# Mutating a nanobody against a Microviridae nonstructural protein

The target is a nonstructural protein from an unclassified Microviridae virus, possibly a single domain of it: MPDYRNKRMKVIVCIKDTAARVYGVPFVVQAAAQAVRSLRDEVNSKDSTSDVCKHPSDFELYELATFDEDSGNIAPFELPQLLCRAKDLKESD

The starting binder is a nanobody (VHH): EVQLVESGGGLVQPGGSLRLSCAASGSTLDNQNGAWYRQAPGKGRELVAGIDSEGRTVYADSVKGRFTISRDNAKNTLYLQMNSLRPEDTAVYYCAFKVWDPELEELVDYWGQGTLVTVSS

Predicted structure:
Amino acid sequence: MPDYRNKRMKVIVCIKDTAARVYGVPFVVQAAAQAVRSLRDEVNSKDSTSDVCKHPSDFELYELATFDEDSGNIAPFELPQLLCRAKDLKESD
Amino acid sequence: EVQLVESGGGLVQPGGSLRLSCAASGSTLDNQNGAWYRQAPGKGRELVAGIDSEGRTVYADSVKGRFTISRDNAKNTLYLQMNSLRPEDTAVYYCAFKVWDPELEELVDYWGQGTLVTVSS
């Protein structure tokens, strides 16, 4: 797929709290990789007090839909697609 | 690479049952969403059933109550139990997984080659 077309498509993602069984507020990113990287940074932060950092086994990152900036079309998946579990992003020394 | 092989298709009379299997190799898929799709002659491919890593399921309205998706993580296999089959269920059935590839940094679709189900008297 040409790189030019990737700049026109965004993804809609959210973090699910699996203990509460609640999907968080969805947000748009340029690419799913950016959301995965941001979650990895949060889980491994020494300074964060977030629930994701404290309880990574309770949180999962999902891709919900694509958003086509040229047409305005949102194309949702029939099921949210798991990108990663926060616990699996935890780095070890 | 991930490879998916469907089996269990065949010819069955209306009202009959079949159990489809999808054996995965090349990677463990127990953390990923699995799905069955079907494509009837002259039609587009449609979702039949999906299952996530926690066992939550979704079904097309046309099969709800008759079909059951399940998985056996020890055998790395996805199943579709099809009961009360109707002629309109005739299609090639495909299993599929959408998997995050950390090296490519994208979701990658994996599909089987399909298994034919014919429901006919």
């Amino acid at each position: 797929m040409p790189d030019y077309r990737n700049k026109r498509m965004k993804v809609i993602v959210c973090i699910k709290d699996t203990a509460a069984r609640v999907y968080g507020v969805p947000f748009v990113v340029q690419a799913a990789a950016q959301a995965v990287r941001s979650l990895r940074d949060e889980v491994n932060s020494k300074d964060s007090t977030s629930d994701v950092c404290k309880h990574p086994s309770d949180f999962e990152l999902y891709e919900l839909a694509t958003f086509d900036e040229d047409s305005g079309n949102i194309a949702p998946f029939e099921l949210p697609q798991l990108l990663c579990r926060a616990k699996d992003l935890k780095e070890s020394d | 690479e991930v490879q998916l092989v469907e089996s269990g298709g065949g010819l069955v009379q209306p009202g009959g049952s079949l159990r489809l299997s999808c054996a995965a190799s090349g990677s463990t898929l127990d953390n990923q969403n699995g799905a069955w799709y079907r494509q009837a002659p002259g039609k587009g491919r449609e979702l039949v059933a999906g299952i996530d890593s926690e066992g939550r399921t979704v079904y097309a309205d046309s099969v709800k109550g008759r079909f059951t998706i399940s998985r056996d993580n020890a055998k790395n296999t996805l199943y579709l139990q099809m009961n009360s089959l109707r002629p309109e269920d005739t299609a090639v059935y495909y299993c599929a997984f959408k998997v995050w590839d950390p090296e490519l940094e994208e979701l990658v679709d994996y599909w089987g080659q399909g298994t034919l189900v014919t429901v006919s008297s």

The site combines a helical patch (Ala32, Ala33, Val36, Arg37), strand residues (Lys16, Glu63, Gln81, Leu82, Leu83, Arg85) and a loop (Glu78, Leu79, Pro80). At the outset, the nanobody's CDR3 rests Trp100 on the helix and Leu83, CDR2 pairs Glu54 with Lys16, and CDR1 hydrogen-bonds to Arg85 and the Pro80 backbone.

All structures and binding effects here are computed, not measured. Numbering runs sequentially along each chain, without an antibody scheme. Mutations are always in the nanobody, and each step is compared with the baseline, the best design up to that point.

## Step 1: Asn33Tyr

With Asn33Tyr in CDR1, the design is predicted to bind more tightly. Asparagine hydrogen-bonds to the target's Pro80 backbone, whereas tyrosine lies against Leu79 and Gln81. The broader surface of the ring plausibly repays the lost bond. The nanobody's Asp52 also settles on Leu79, and this variant becomes the baseline.

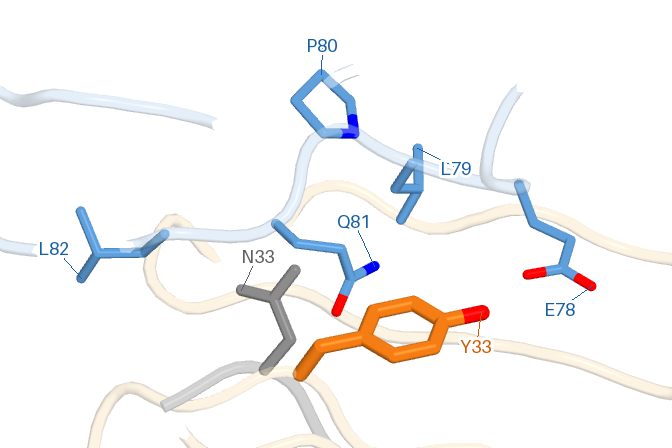
Asn33Tyr beside target residues Glu78 to Leu82, with the old side chain gray, the new one orange and the target blue. Each close-up shows one of several predicted models, with close polar atoms joined by dashes; the text follows the consensus of the predictions, so the two can differ.

## Step 2: Gln32Trp, Thr57Ile, Leu107Arg

Gln32Trp, Thr57Ile and Leu107Arg together come out ahead in the prediction. In CDR3, Leu107 sits against the target's Glu63, Gln81 and Leu83; arginine instead forms a salt bridge with Glu63 and touches Phe77. A cation beside a carboxylate is the likeliest benefit, though it is not tested alone. Position 32 has no stable partner either way, and 57 only grazes the target's Leu79. The nanobody's Glu54 loses its bridge to Lys16, but all three mutations are kept.

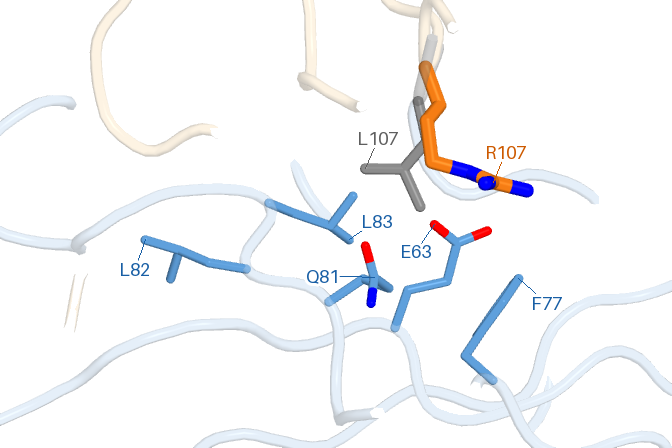
Leu107Arg with the target's Glu63, Phe77 and Gln81 to Leu83.

## Step 3: Tyr33Asn, Ile57Thr, Asp109Thr

The predicted effect of Tyr33Asn, Ile57Thr and Asp109Thr is positive. The first two restore starting residues. Position 33 gives up its contacts with the target's Glu78, Leu79 and Gln81 and regains the Pro80 backbone bond, while neither threonine holds a lasting contact. The nanobody's Trp32 now reaches Leu82, and its Glu54 recovers Lys16. The preference at 33 may therefore depend on its surroundings, although the gain belongs to the whole set. This is the new baseline.

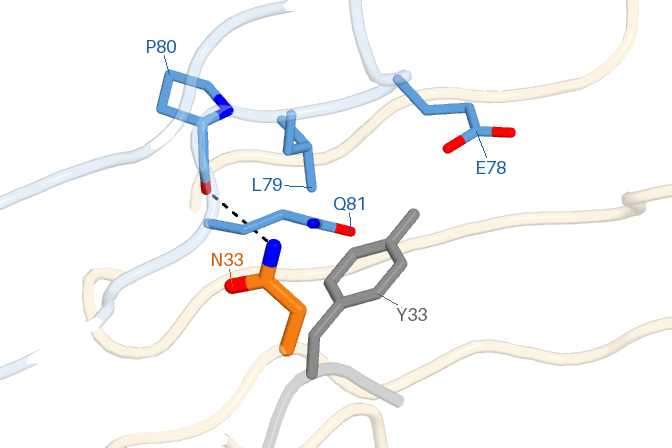
Tyr33Asn next to the target's Glu78 to Gln81.

## Step 4: Asn33Ile

Asn33Ile makes the modelled interaction much weaker. No reliable pose emerges, and the baseline stays. Isoleucine cannot make asparagine's bond to the target's Pro80 backbone. Since tyrosine did well without that bond in step 1, the trouble may be that a branched aliphatic side chain offers neither a polar group nor a flat ring.

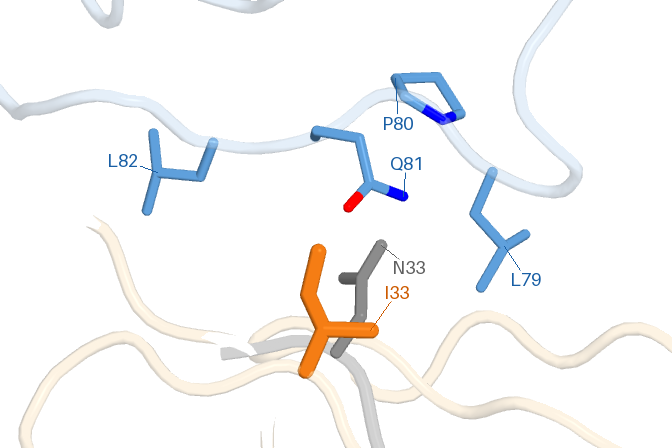
Asn33Ile near the target's Leu79 to Leu82.

## Step 5: Ile51Arg, Asp52Asn, Arg107Lys

Combining Ile51Arg, Asp52Asn and Arg107Lys is far inferior by the score, so none is kept. Lysine retains the bridge to the target's Glu63 but loses arginine's contact with Gln81 and its bond to the Leu82 backbone, perhaps because an amine spans less than a guanidinium. In CDR2, Asn52 gains a bond to the target's Pro80 backbone, and position 51 remains peripheral. The nanobody's Trp32 also leaves Leu82.

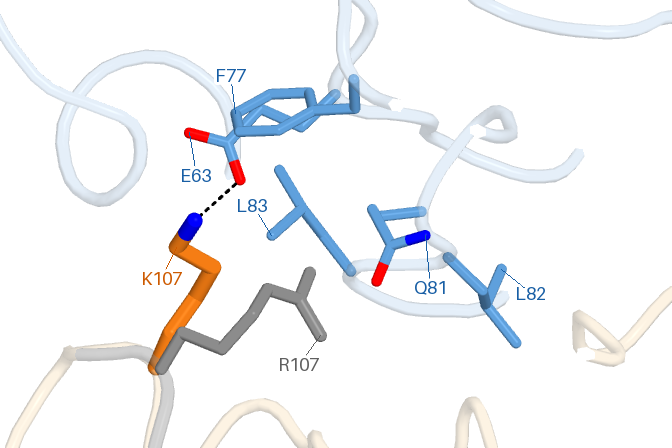
Arg107Lys with the target's Glu63, Phe77 and Gln81 to Leu83.

## Step 6: Asn31Trp, Asn33Ile, Arg56Ile

Asn31Trp, Asn33Ile and Arg56Ile fall far behind in the prediction and are dropped. The complex cannot be placed with confidence. Both CDR1 amides, which bond to the target's Arg85 and Pro80, are replaced, but Asn33Ile is damaging by itself, so little can be concluded about Trp31.

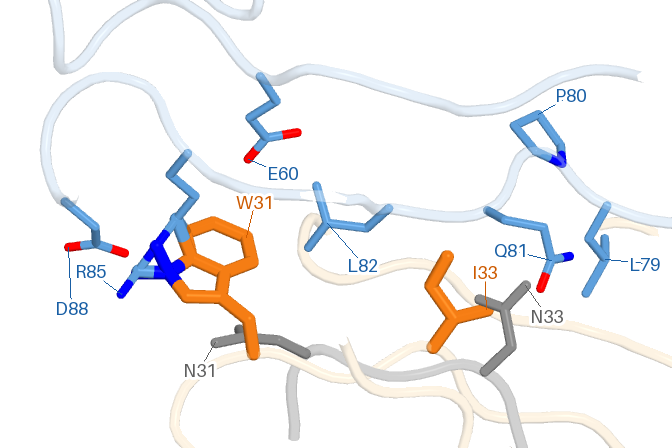
Asn31Trp and Asn33Ile near the target's Leu79 to Leu82 and Arg85.

## Step 7: Ile51Arg, Glu105Tyr, Arg107Lys

The variant carrying Ile51Arg, Glu105Tyr and Arg107Lys is predicted to bind much more weakly. Its pose is uncertain, and it is set aside. In the baseline, CDR3's Glu105 touches the target's Ala33 and pairs with Arg37. Neutral tyrosine cannot form that salt bridge, but the other two mutations also appear in step 5 and may account for the loss.

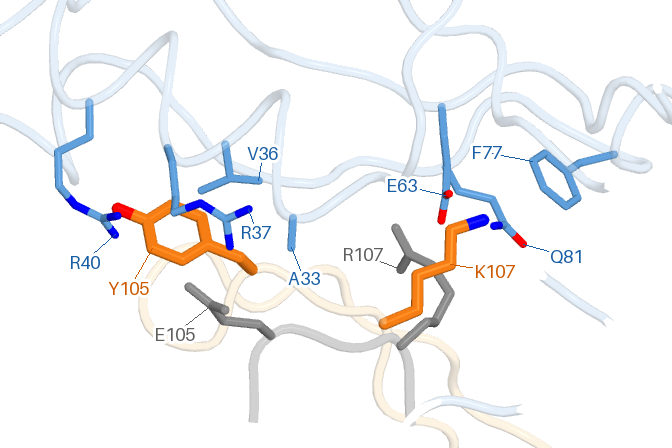
Arg107Lys and Glu105Tyr, laid onto the earlier design's pose, near the target's Ala33, Arg37 and Glu63.

## Step 8: Lys98Ser

Lys98Ser alone has a strongly negative predicted effect. This CDR3 lysine bridges to the target's Glu78, whereas serine, short and uncharged, merely brushes Gln81. The nanobody's Trp32 also comes off Leu82. The lost charge pair is the simplest explanation, and lysine stays.

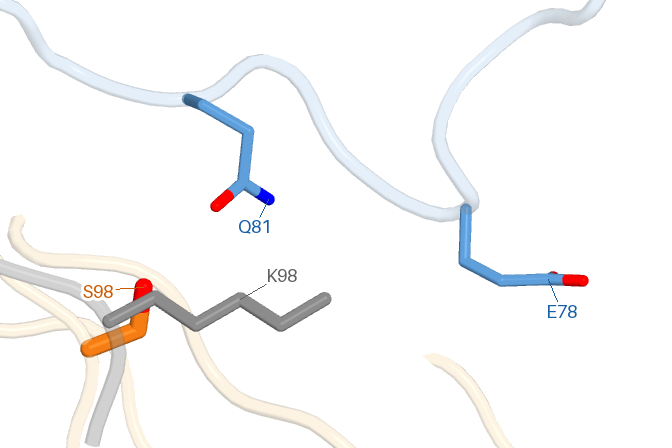
Lys98Ser with the target's Glu78 and Gln81.

## Step 9: Arg56Ile

After Arg56Ile in CDR2, the modelled interaction is much weaker, and the baseline is unchanged. Either side chain only skims the target's Leu79, so local contacts do not explain this. Farther away, the nanobody's Glu105 loses Arg37, Trp32 loses Leu82 and Arg107 loses Gln81, suggesting an indirect effect on how the nanobody sits.

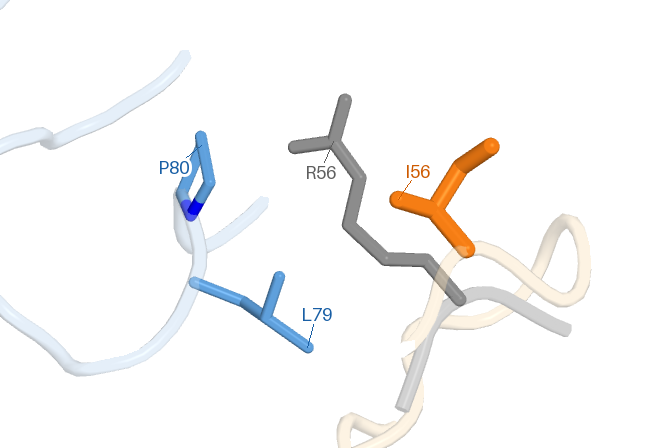
Arg56Ile beside the target's Leu79 and Pro80.

## Step 10: Asn31His, Asp52Tyr, Val58Tyr

Asn31His, Asp52Tyr and Val58Tyr prove far inferior by the score and are discarded. No dependable pose is found. In the baseline, Asn31 bonds to the target's Arg85, Asp52 grazes Leu79, and Val58 rests on Glu78 and Leu79. Two added rings could crowd that loop, but this is conjecture.

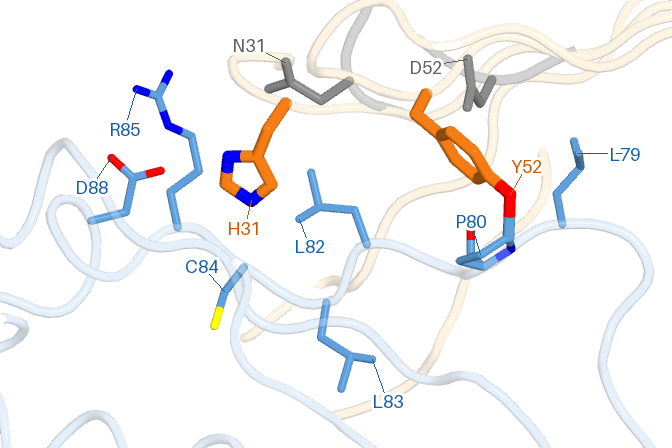
Asn31His and Asp52Tyr near the target's Leu79, Pro80 and Arg85.

## Step 11: Gly50Lys, Val58Pro, Arg107Lys

With Gly50Lys, Val58Pro and Arg107Lys, predicted binding weakens sharply. In CDR2, Lys50 adds a salt bridge to the target's Glu78, and Pro58 keeps valine's partners. Lys107 holds Glu63 but again lacks the Leu82 backbone bond, while the nanobody's Asn31 lets go of Arg85. A new charge pair does not guarantee a net gain, and the set is not retained.

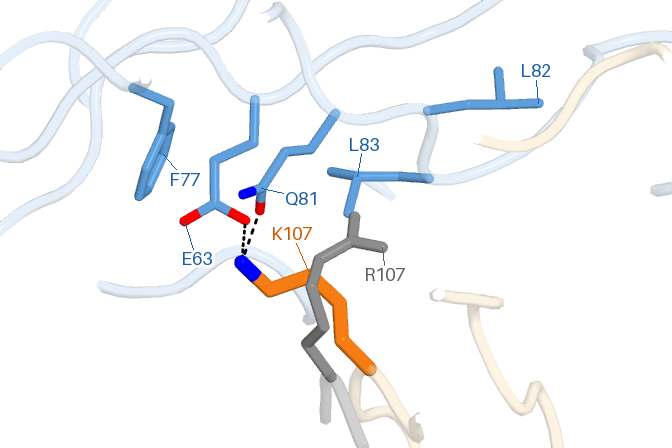
Arg107Lys among the target's Glu63, Phe77 and Gln81 to Leu83.

## Step 12: Asn33Trp, Glu54Phe, Trp100Leu

The prediction puts Asn33Trp, Glu54Phe and Trp100Leu far behind the baseline, which stands. The model gives no trustworthy pose. These mutations replace the partners of the target's Pro80 and Lys16 and shrink the side chain covering Ala32, Ala33, Val36 and Leu83. Leucine probably covers that nonpolar patch less well, though its share of the loss is unknown.

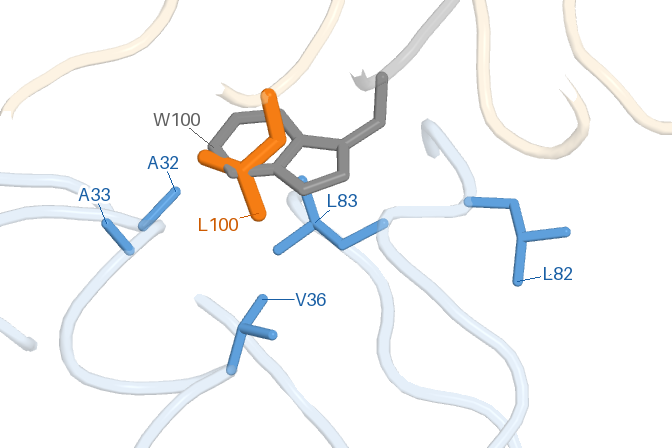
Trp100Leu against the target's Ala32, Ala33, Val36, Leu82 and Leu83.

## Step 13: Ile51Leu

For Ile51Leu, the predicted effect is strongly negative. The pose becomes unreliable, and isoleucine is kept. It hardly meets the target's Leu79, so contacts offer no explanation. This position usually faces into a nanobody's core, where altered branching might disturb CDR2. That would also fit the results with Ile51Arg.

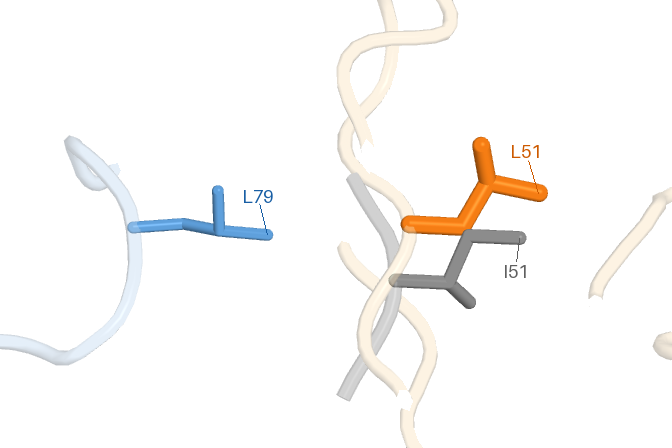
Ile51Leu near the target's Leu79.

## Step 14: Asp52Glu, Glu105Pro, Arg107Tyr

Together, Asp52Glu, Glu105Pro and Arg107Tyr are predicted to bind far more weakly and go no further. There is no convincing pose to inspect. CDR3 loses the charges that pair with the target's Arg37 and Glu63, and proline may also distort the loop. The effect of lengthening Asp52 cannot be separated out.

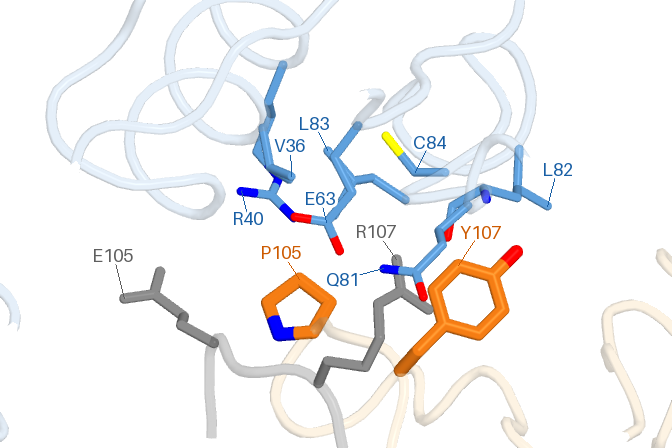
Arg107Tyr and Glu105Pro, laid onto the earlier design's pose, near the target's Val36, Arg40, Glu63 and Leu83.

## Step 15: Arg56His, Lys98Gln, Arg107Glu

The modelled interaction gets much weaker with Arg56His, Lys98Gln and Arg107Glu, and the baseline remains. The pose is again unresolved. Gln98 lacks the charge to pair with the target's Glu78, and Glu107 would set one carboxylate against another at Glu63. Either could be costly, as could replacing Arg56.

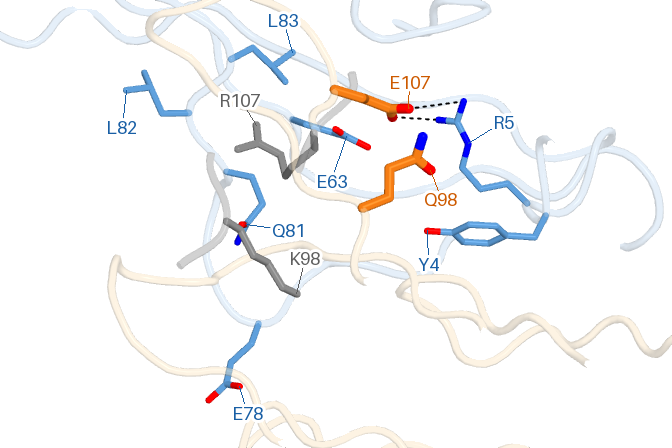
Arg107Glu and Lys98Gln with the target's Glu63, Glu78 and Gln81.

## Step 16: Gly50Asp

Gly50Asp leaves predicted binding about the same. Glycine scarcely reaches the target's Leu79, while aspartate rests against it. There seems to be room for a small side chain, but a carboxylate gains little from a leucine. The baseline keeps glycine.

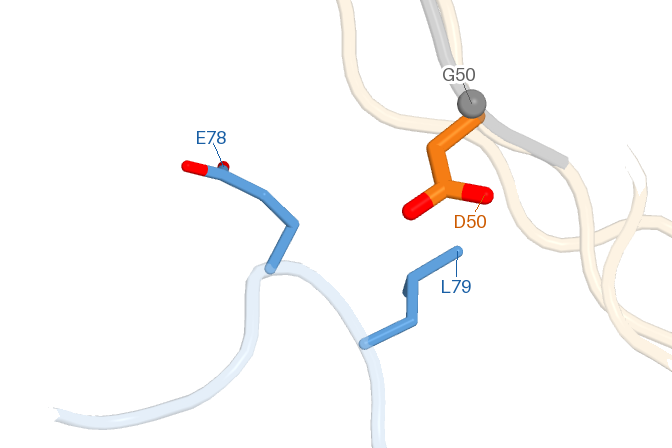
Gly50Asp beside the target's Glu78 and Leu79.

## Step 17: Glu54Thr, Arg56Gln, Arg107Ser

Glu54Thr, Arg56Gln and Arg107Ser are markedly inferior by the score and are not adopted. Thr54 touches the target's Thr18 in place of bridging to Lys16, which Gln56 now hydrogen-bonds. Ser107 bonds to Glu63 but loses Gln81 and Leu82. Neutral hydrogen bonds appear to be poor substitutes for the charge pairs, and the nanobody's Trp32 also slips off Leu82.

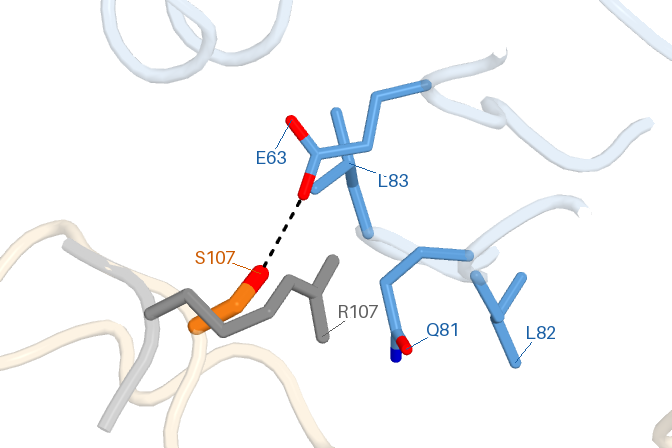
Arg107Ser with the target's Glu63 and Gln81 to Leu83.

## Step 18: Trp32Gln, Ile51Arg, Arg107Tyr

Trp32Gln, Ile51Arg and Arg107Tyr come out far behind in the prediction, leaving the baseline in place. Gln32 only glances off the target's Leu82, where tryptophan packs. Tyr107 hydrogen-bonds to Glu63 and lies on Gln81 and Leu83, but has neither the salt bridge nor the Leu82 backbone bond. Arg51 adds no contact, and any of the three could contribute.

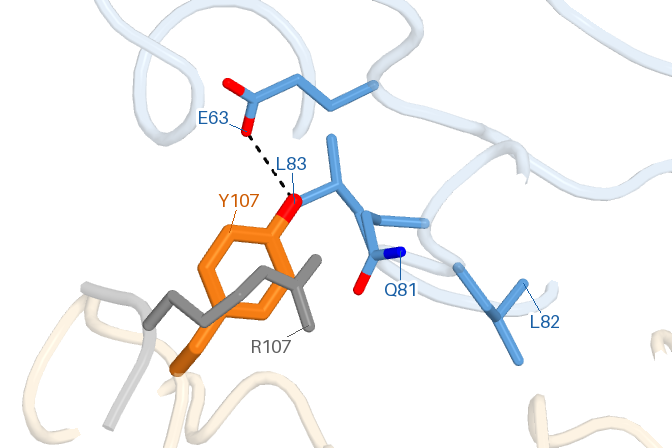
Arg107Tyr with the target's Glu63 and Gln81 to Leu83.

## The resulting design

The best design comes from step 3 and differs from the start by Gln32Trp, Leu107Arg and Asp109Thr. It is far superior to the start by the score, and its predicted interface carries moderate confidence.

Its sequence is: EVQLVESGGGLVQPGGSLRLSCAASGSTLDNWNGAWYRQAPGKGRELVAGIDSEGRTVYADSVKGRFTISRDNAKNTLYLQMNSLRPEDTAVYYCAFKVWDPELEERVTYWGQGTLVTVSS

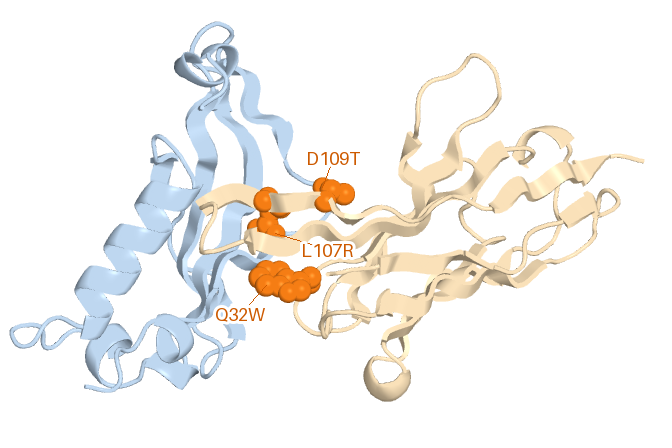
The whole final complex, with the target pale blue, the nanobody pale orange and the side chains that differ from the start as orange spheres.

## What the target wants

The predictions favor complementary charges around a nonpolar patch. The nanobody's Lys98 meets the target's Glu78, Arg107 meets Glu63, Glu105 meets Arg37, and Glu54 meets Lys16. Only Lys98 is tested singly. Arginine looks preferable at 107, where it also bonds to the target's Leu82 backbone, although every replacement comes with other mutations.

For packing, the models favor large aromatics, with the nanobody's Trp100 over the helix and Leu83 and its Trp32 on Leu82. Its Val58 and framework Leu47 supply aliphatic surface against the target's loop. Small amides at 31 and 33 bond to the target's Arg85 and Pro80 backbone, though tyrosine also serves at 33 in the starting background.

The predictions argue against isoleucine at 33 and against removing the paired charges. They also favor leaving the nanobody's Ile51 and Arg56 alone: both hardly touch the target, yet a single substitution at either sharply weakens modelled binding.